# Reading a nanobody interface with Darcynin 1

The target is Darcynin 1, from Pseudomonadota: MNLMHKFTIFMLLTATPAWLRLSRPERNRIAGETLTGALAGLDVTHQHFDAEAFCGVCSDVAVFETDDLGAYYCVIERLRDTAIFREPYFEVVQIIPAIGDGFRQFEDREAPYAA

The starting binder is a 126-residue nanobody: QVQLQESGGGLVQAGGSLRLSCAASERTLSKYAIGWFRQGPGKEREFAAAISWNGGTTYYADSVKGRFTISRDNDKNTVYLQMNSLKPDDTAVYYCAASKILNLWLSPREKAYAYWGQGTQVTVSS

Predicted complex (target, then binder):
Amino acid sequence: MNLMHKFTIFMLLTATPAWLRLSRPERNRIAGETLTGALAGLDVTHQHFDAEAFCGVCSDVAVFETDDLGAYYCVIERLRDTAIFREPYFEVVQIIPAIGDGFRQFEDREAPYAA
Amino acid sequence: QVQLQESGGGLVQAGGSLRLSCAASERTLSKYAIGWFRQGPGKEREFAAAISWNGGTTYYADSVKGRFTISRDNDKNTVYLQMNSLKPDDTAVYYCAASKILNLWLSPREKAYAYWGQGTQVTVSS
Repeated sequence: MNLMHKFTIFMLLTATPAWLRLSRPERNRIAGETLTGALAGLDVTHQHFDAEAFCGVCSDVAVFETDDLGAYYCVIERLRDTAIFREPYFEVVQIIPAIGDGFRQFEDREAPYAA
Repeated sequence: QVQLQESGGGLVQAGGSLRLSCAASERTLSKYAIGWFRQGPGKEREFAAAISWNGGTTYYADSVKGRFTISRDNDKNTVYLQMNSLKPDDTAVYYCAASKILNLWLSPREKAYAYWGQGTQVTVSS
């Protein structure tokens, strides 16, 4: 039986004025170097979403996916020491961990025992 | 860890075409942004093309723009590099690579790619 929990962690972020003063090439360089370093050797993916036009509580959403919360923890430890959070360029509004299709996965596990 | 396998390399005359494929054996490539890199004889490895995780954005090096087309077929778990109008300068080992960073704006940066195939040789004769 292969019980594999894929966690999706939504990190709601607000960009600071310091970030907004940077040029686009500078933003891309800082984000790229930061994420590459934070994710190195860890089985965690990252995706960024622009939220400012749609959301009153945050400007950006970072989404991390992994089946290993320990790996996610290491990513966060690495990130907290980067310019992203030290300047800071972004502030964390909220972190929402979730499991996609969790109830479906639960039902699949229960099926052999339900009869 | 994802394992990538390139195929489709070979010998072709200048002006010809080849189609390279990149497949993952155990994981869905749709989880990753995919790039193609190449290394010619005695040269450093260089970026050729990249495609976002959902196929919505592509990016090409100037040296291949207009001649190469990157695409993905997520149902077949495969990314393709169609290479047309090939030149002797296109001779290289071509590497497929996958990035855990899903937004494409990092595409030219080799360091952004965590998983690499073993490469497939493309040789373009005069």

Numbering runs sequentially along each chain, without an antibody scheme. All structures and outcomes here come from computation rather than measurement.

The site pairs a target helix, carrying A31, G32, L35 and L39, with a strand running from T45 to D50. The binder meets both with its CDR3 loop. Binder K100, L102 and N103 hydrogen-bond to the target's backbone, while binder I101, W105 and L106 rest against the helix.

Each trial applies one or more swaps to the running best, initially the starting binder, and is compared with it.

## Trial 1: Y32R, I101V and W105D

How is predicted binding affected by Y32R, I101V and W105D? Negatively.

The smaller V101 keeps target L35 but trades L39 for H46. D105 loses tryptophan's contact with target A31 and only grazes N28, while binder position 32, in CDR1, has no steady contact either way. Replacing an aromatic ring with a charge may cost nonpolar packing, but the pose also shifts and no swap is isolated.

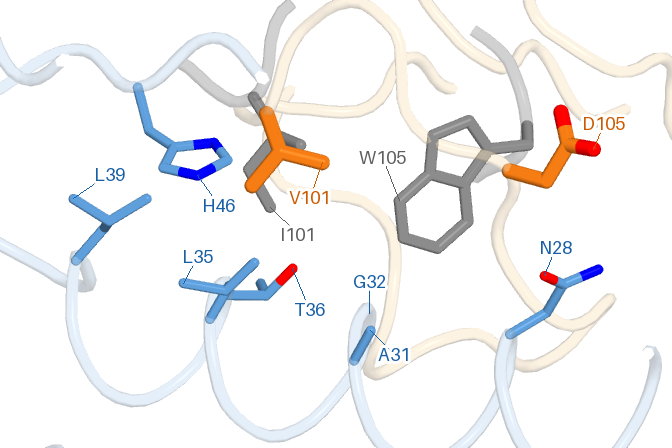
I101V and W105D near target N28, A31, L35, L39 and H46, with old side chains gray, new ones orange and target residues blue. Each close-up shows one of several predicted models, with close polar atoms joined by dashes; the text follows the consensus of the predictions, so the two can differ.

## Trial 2: L102N

Is L102N a predicted gain, loss or wash? A large loss.

Binder L102 pairs its backbone with target H46 and leans on Q47. With asparagine, no reliable binding pose emerges. Since asparagine has the same backbone groups, the side chain probably affects how this segment sits.

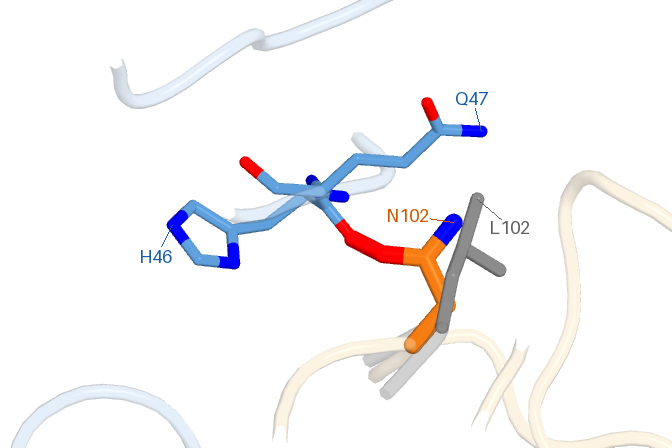
L102N beside target H46 and Q47.

## Trial 3: N103G and L106P

Are N103G and L106P bad news for binding? Yes, predicted binding suffers greatly.

Binder N103 hydrogen-bonds to the backbone of target H48, and binder L106 touches target G32. The variant cannot be placed with confidence. Glycine adds flexibility and proline restricts the backbone, so either might disturb the loop.

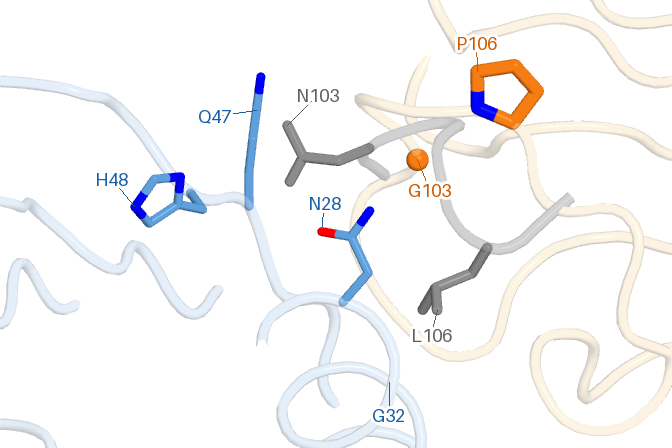
N103G and L106P overlaid on the earlier pose, near target G32 and H48.

## Trial 4: I101Y and W105L

Would a variant with I101Y and W105L lose grip on the target? Yes, its modelled grip loosens sharply.

Binder I101 lies against target L35 and L39, and binder W105 against target A31. After the swaps, the pose is uncertain. Tyrosine may crowd the helix, or leucine may cover too little of it.

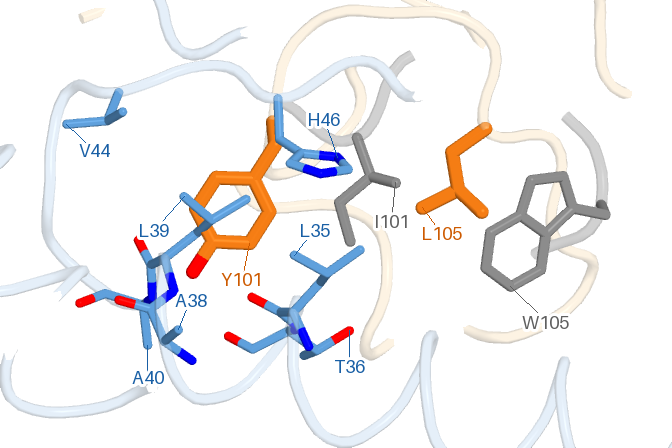
I101Y and W105L overlaid on the earlier pose, near target L35, L39 and H46.

## Trial 5: K111R

What does K111R do to the computed strength of the complex? Nothing notable.

Binder K111 only brushes target T36, whereas arginine forms a salt bridge with target E33. Competition from water may leave that charge pair worth little. The running best keeps lysine.

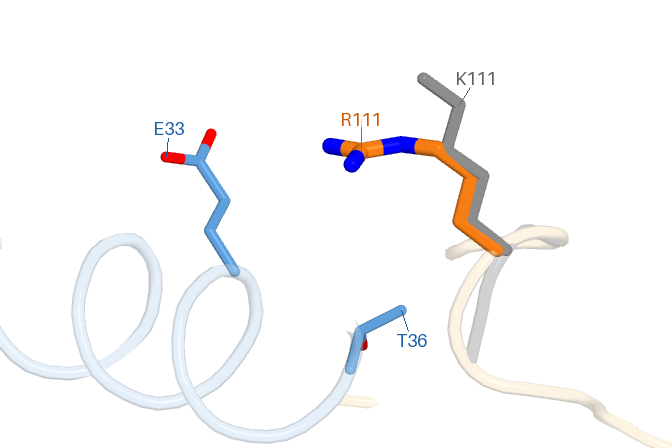
K111R near target E33 and T36.

## Trial 6: K100L and L102Q

Do K100L and L102Q reduce predicted binding? Yes, greatly.

Binder K100 hydrogen-bonds to the backbone of target L39 and L42, lies along L39 and T45, and pairs backbones with H46. Leucine's side chain cannot donate hydrogen bonds, which may explain the lack of a dependable pose. However, L102Q also alters a residue bound to the strand.

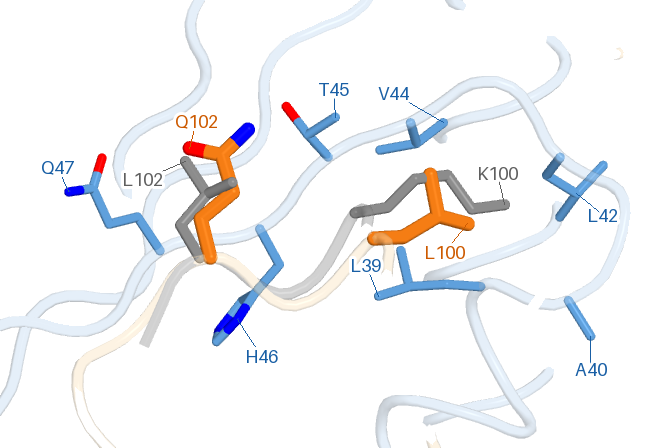
K100L and L102Q near target L39, L42, T45, H46 and Q47.

## Trial 7: K100D

How is modelled binding affected by K100D? Very negatively.

No convincing pose remains. Lysine's long, positive side chain suits the backbone oxygens of target L39 and L42. Short, negative aspartate probably can neither reach nor satisfy them.

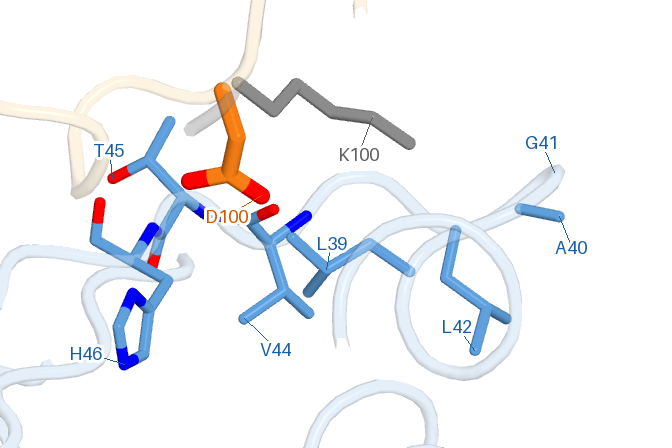
K100D overlaid on the earlier pose, near target L39, L42 and H46.

## Trial 8: L102Y

Is L102Y a computed gain, loss or wash? A large loss.

Leucine's fit against target H46 and Q47 gives way to an uncertain placement. Both tyrosine and the much smaller asparagine fare poorly, suggesting a shape requirement beyond size alone.

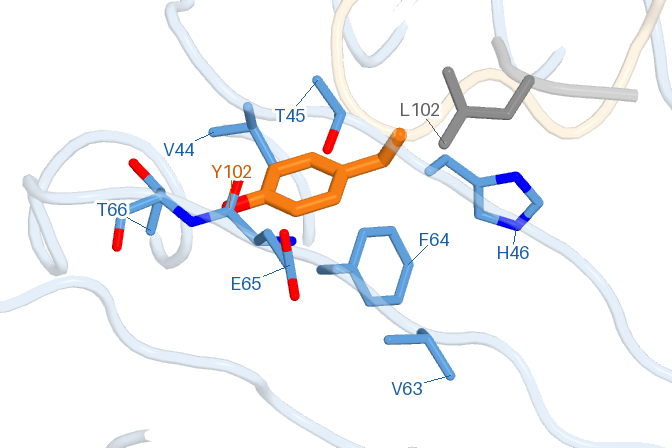
L102Y overlaid on the earlier pose, near target T45, H46, F64 and E65.

## Trial 9: R109N

Is R109N bad news for binding? No, predicted binding rises.

Arginine only skims target R29, G32 and E33. Asparagine hydrogen-bonds to the backbone of target N28, and binder I101 gains contact with target H46. Removing a positive charge near target R29 may also help. This variant becomes the running best.

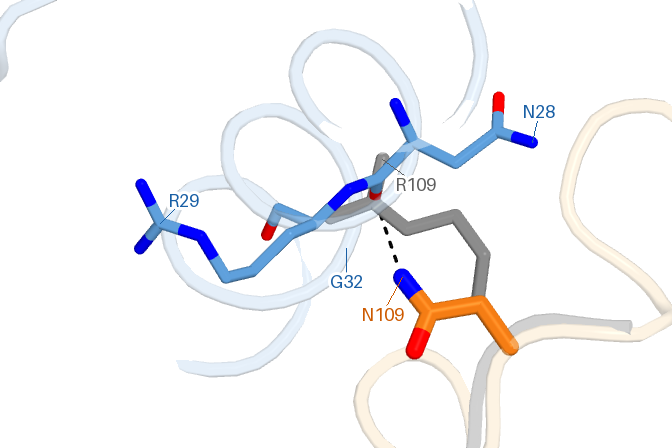
R109N near target N28, R29 and G32, with the old binder overlaid on the new pose.

## Trial 10: L104Y and N109E

Would a variant with L104Y and N109E lose grip? No, its grip is expected to tighten.

Binder L104 has no steady partner, but tyrosine lies against target H48 and D50 and hydrogen-bonds to D50. Binder E109 gives up the bond to target N28 and sits near the like-charged target E33. Among other adjustments, binder W53 gains a hydrogen bond to target Q47. Tyrosine looks the likelier contributor, though neither swap is tested alone. Both carry forward.

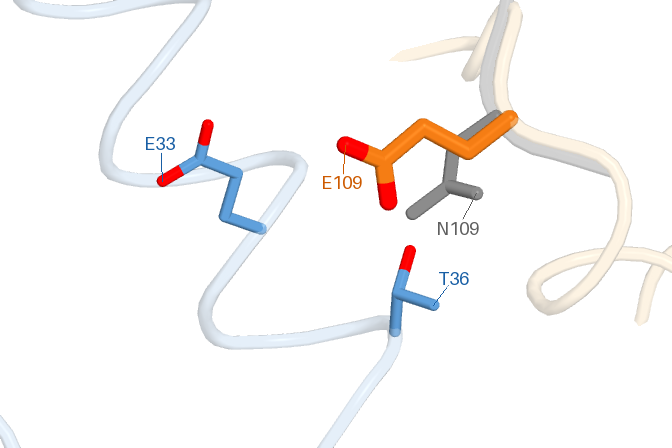
N109E near target E33 and T36, with the old binder overlaid on the new pose.

## Trial 11: W53D

What does W53D do to the complex? It is predicted to strengthen it.

This CDR2 swap reduces a hydrogen bond with target Q47 to a glancing contact, and binder E109 no longer sits close to target E33 in this model. These changes do not clearly explain the gain. D53 joins the running best.

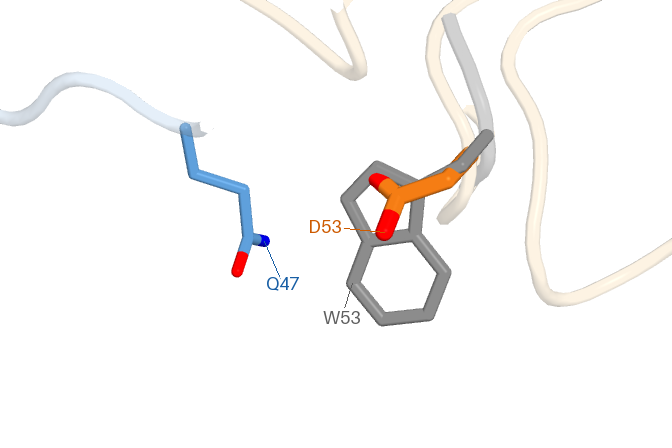
W53D beside target Q47.

## Trial 12: A112L

Does A112L reduce predicted binding? Yes, it does.

Alanine scarcely reaches target T36, while leucine presses against T36 and L39. Binder I101 also gains contact with target L39. The added packing does not explain the loss, and alanine stays.

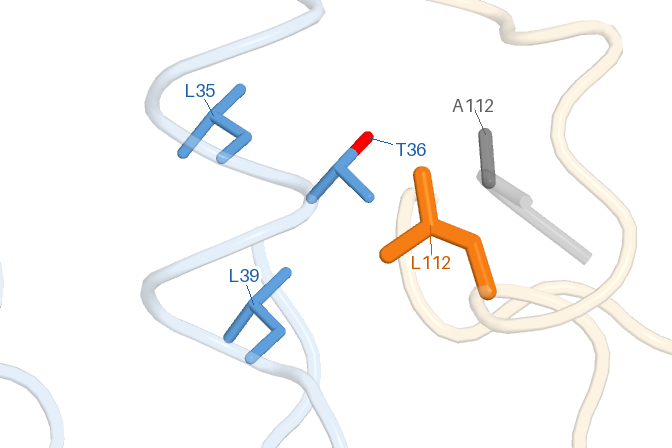
A112L near target L35, T36 and L39.

## Trial 13: D53E

How is computed binding affected by D53E? Very negatively.

Both acids only graze target Q47. Elsewhere, binder L102 loses its packing against target H46, and binder W105 loses target W19. With charge unchanged, the extra length may unsettle CDR3 indirectly, though the local contacts offer no explanation.

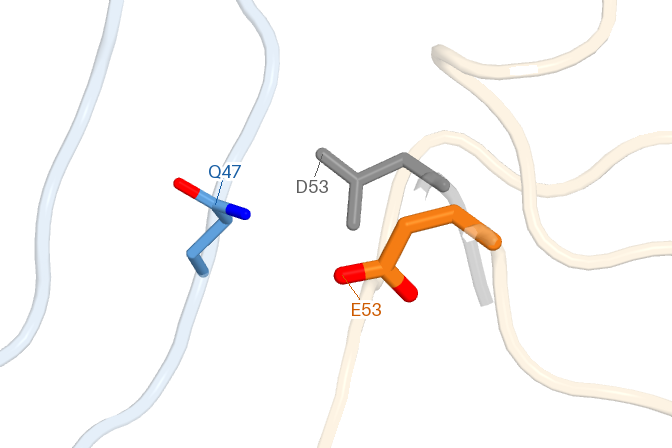
D53E beside target Q47.

## Trial 14: D53W, L102I and N103S

Are D53W, L102I and N103S a predicted gain, loss or wash? A large loss.

In the running best, binder L102 and N103 follow the target strand from T45 to H48, hydrogen-bonding to its backbone. The variant has no trustworthy pose. It reshapes both residues and reverses the favorable W53D, so blame cannot be assigned to one swap.

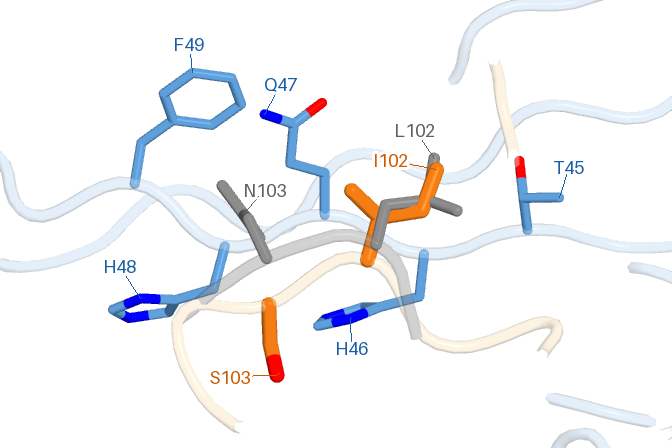
L102I and N103S along target T45 to F49.

## Trial 15: L102T, W105F and S107L

Are L102T, W105F and S107L bad news for binding? No, modelled binding rises.

Binder T102 sheds leucine's packing but keeps the backbone pairing with target H46 and adds a hydrogen bond to that backbone. F105 retains target W19, A31, L35 and H48, losing the N28 contact and the hydrogen bond to H48. L107 settles against target G32 and E33, where serine has no steady contact.

Binder Y32, K100 and I101 also gain packing against target T45, L39 and T36 respectively, while binder K111 leaves T36. Better strand bonding and wider helix coverage may both contribute. All three swaps carry forward, with the credit undivided.

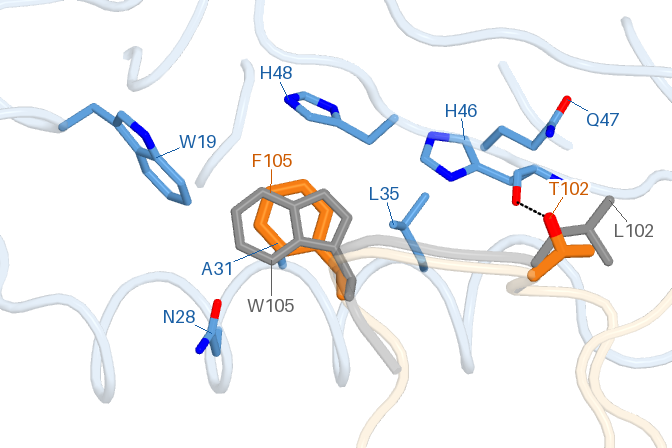
L102T and W105F near target W19, A31, L35, H46 and H48.

## Trial 16: I101R, Y104R and L107F

Would a variant with I101R, Y104R and L107F lose grip? Yes, its predicted grip loosens sharply.

The replaced residues cover target L35 and T36, H48 and D50, and G32 and E33 respectively. No credible pose survives. A charge against nonpolar target L35 is one plausible cause, but any of the swaps could matter.

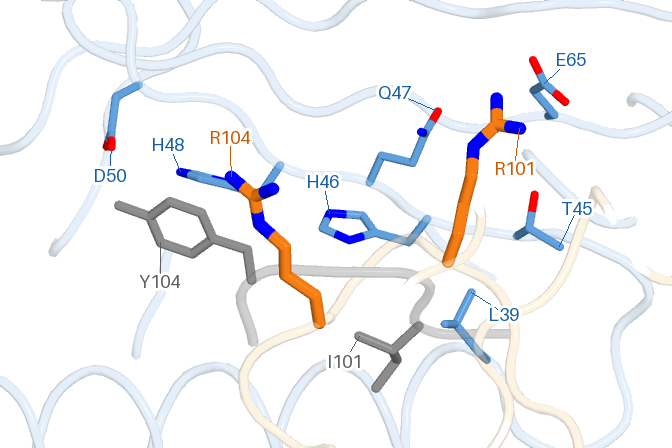
I101R and Y104R overlaid on the earlier pose, near target L39, H46, H48 and D50.

## Trial 17: Y32E

What does Y32E do to the modelled complex? It weakens it greatly.

Binder Y32 rests on target T45, whereas glutamate finds no steady partner. Binder K100 also loses its hydrogen bond to the backbone of target L39, suggesting that the ring helps position this lysine.

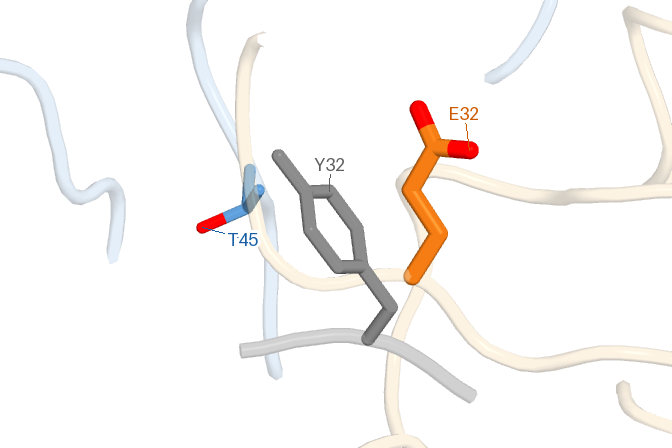
Y32E beside target T45.

## Trial 18: E109K

Does E109K reduce predicted binding? Yes, greatly.

In the running best, binder E109 forms a salt bridge with target R29, despite lying near target E33. Lysine leaves the pose unresolved. Repulsion from R29 would fit both this result and the earlier gain on removing arginine.

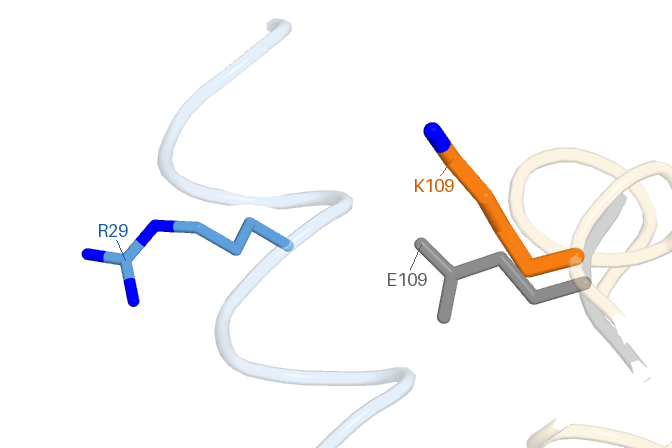
E109K beside target R29.

## The resulting design

The overall best carries W53D, L102T, L104Y, W105F, S107L and R109E, and is predicted to bind far better than the start, with a confidently modelled interface.

Its sequence is: QVQLQESGGGLVQAGGSLRLSCAASERTLSKYAIGWFRQGPGKEREFAAAISDNGGTTYYADSVKGRFTISRDNDKNTVYLQMNSLKPDDTAVYYCAASKITNYFLLPEEKAYAYWGQGTQVTVSS

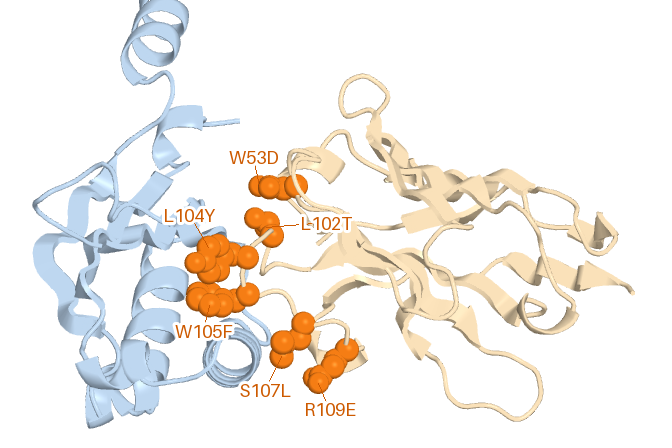
The whole final complex, with the target pale blue, the binder pale orange and side chains that differ from the start as orange spheres.

## What this target wants

The predictions favor a CDR3 that hydrogen-bonds along the target strand while covering the neighboring helix. Binder K100 supplies a long donor for the backbone of target L39 and L42. Compact, polar T102 and N103 bond to the backbone of target H46 and H48, and binder Y104 offers a ring and hydroxyl near target D50.

On the helix side, they favor nonpolar binder I101, F105 and L107, although the evidence there comes from combined swaps. Around this core, they favor an aromatic Y32 against target T45, a short acidic D53, which hydrogen-bonds to target Q47 in the final model, and an acidic or neutral polar residue at binder 109, near target R29.

The predictions argue against aspartate at binder 100, asparagine or tyrosine at 102, glutamate at 32 or 53, positive charge at 109 and leucine at 112. An added contact alone does not guarantee better predicted binding.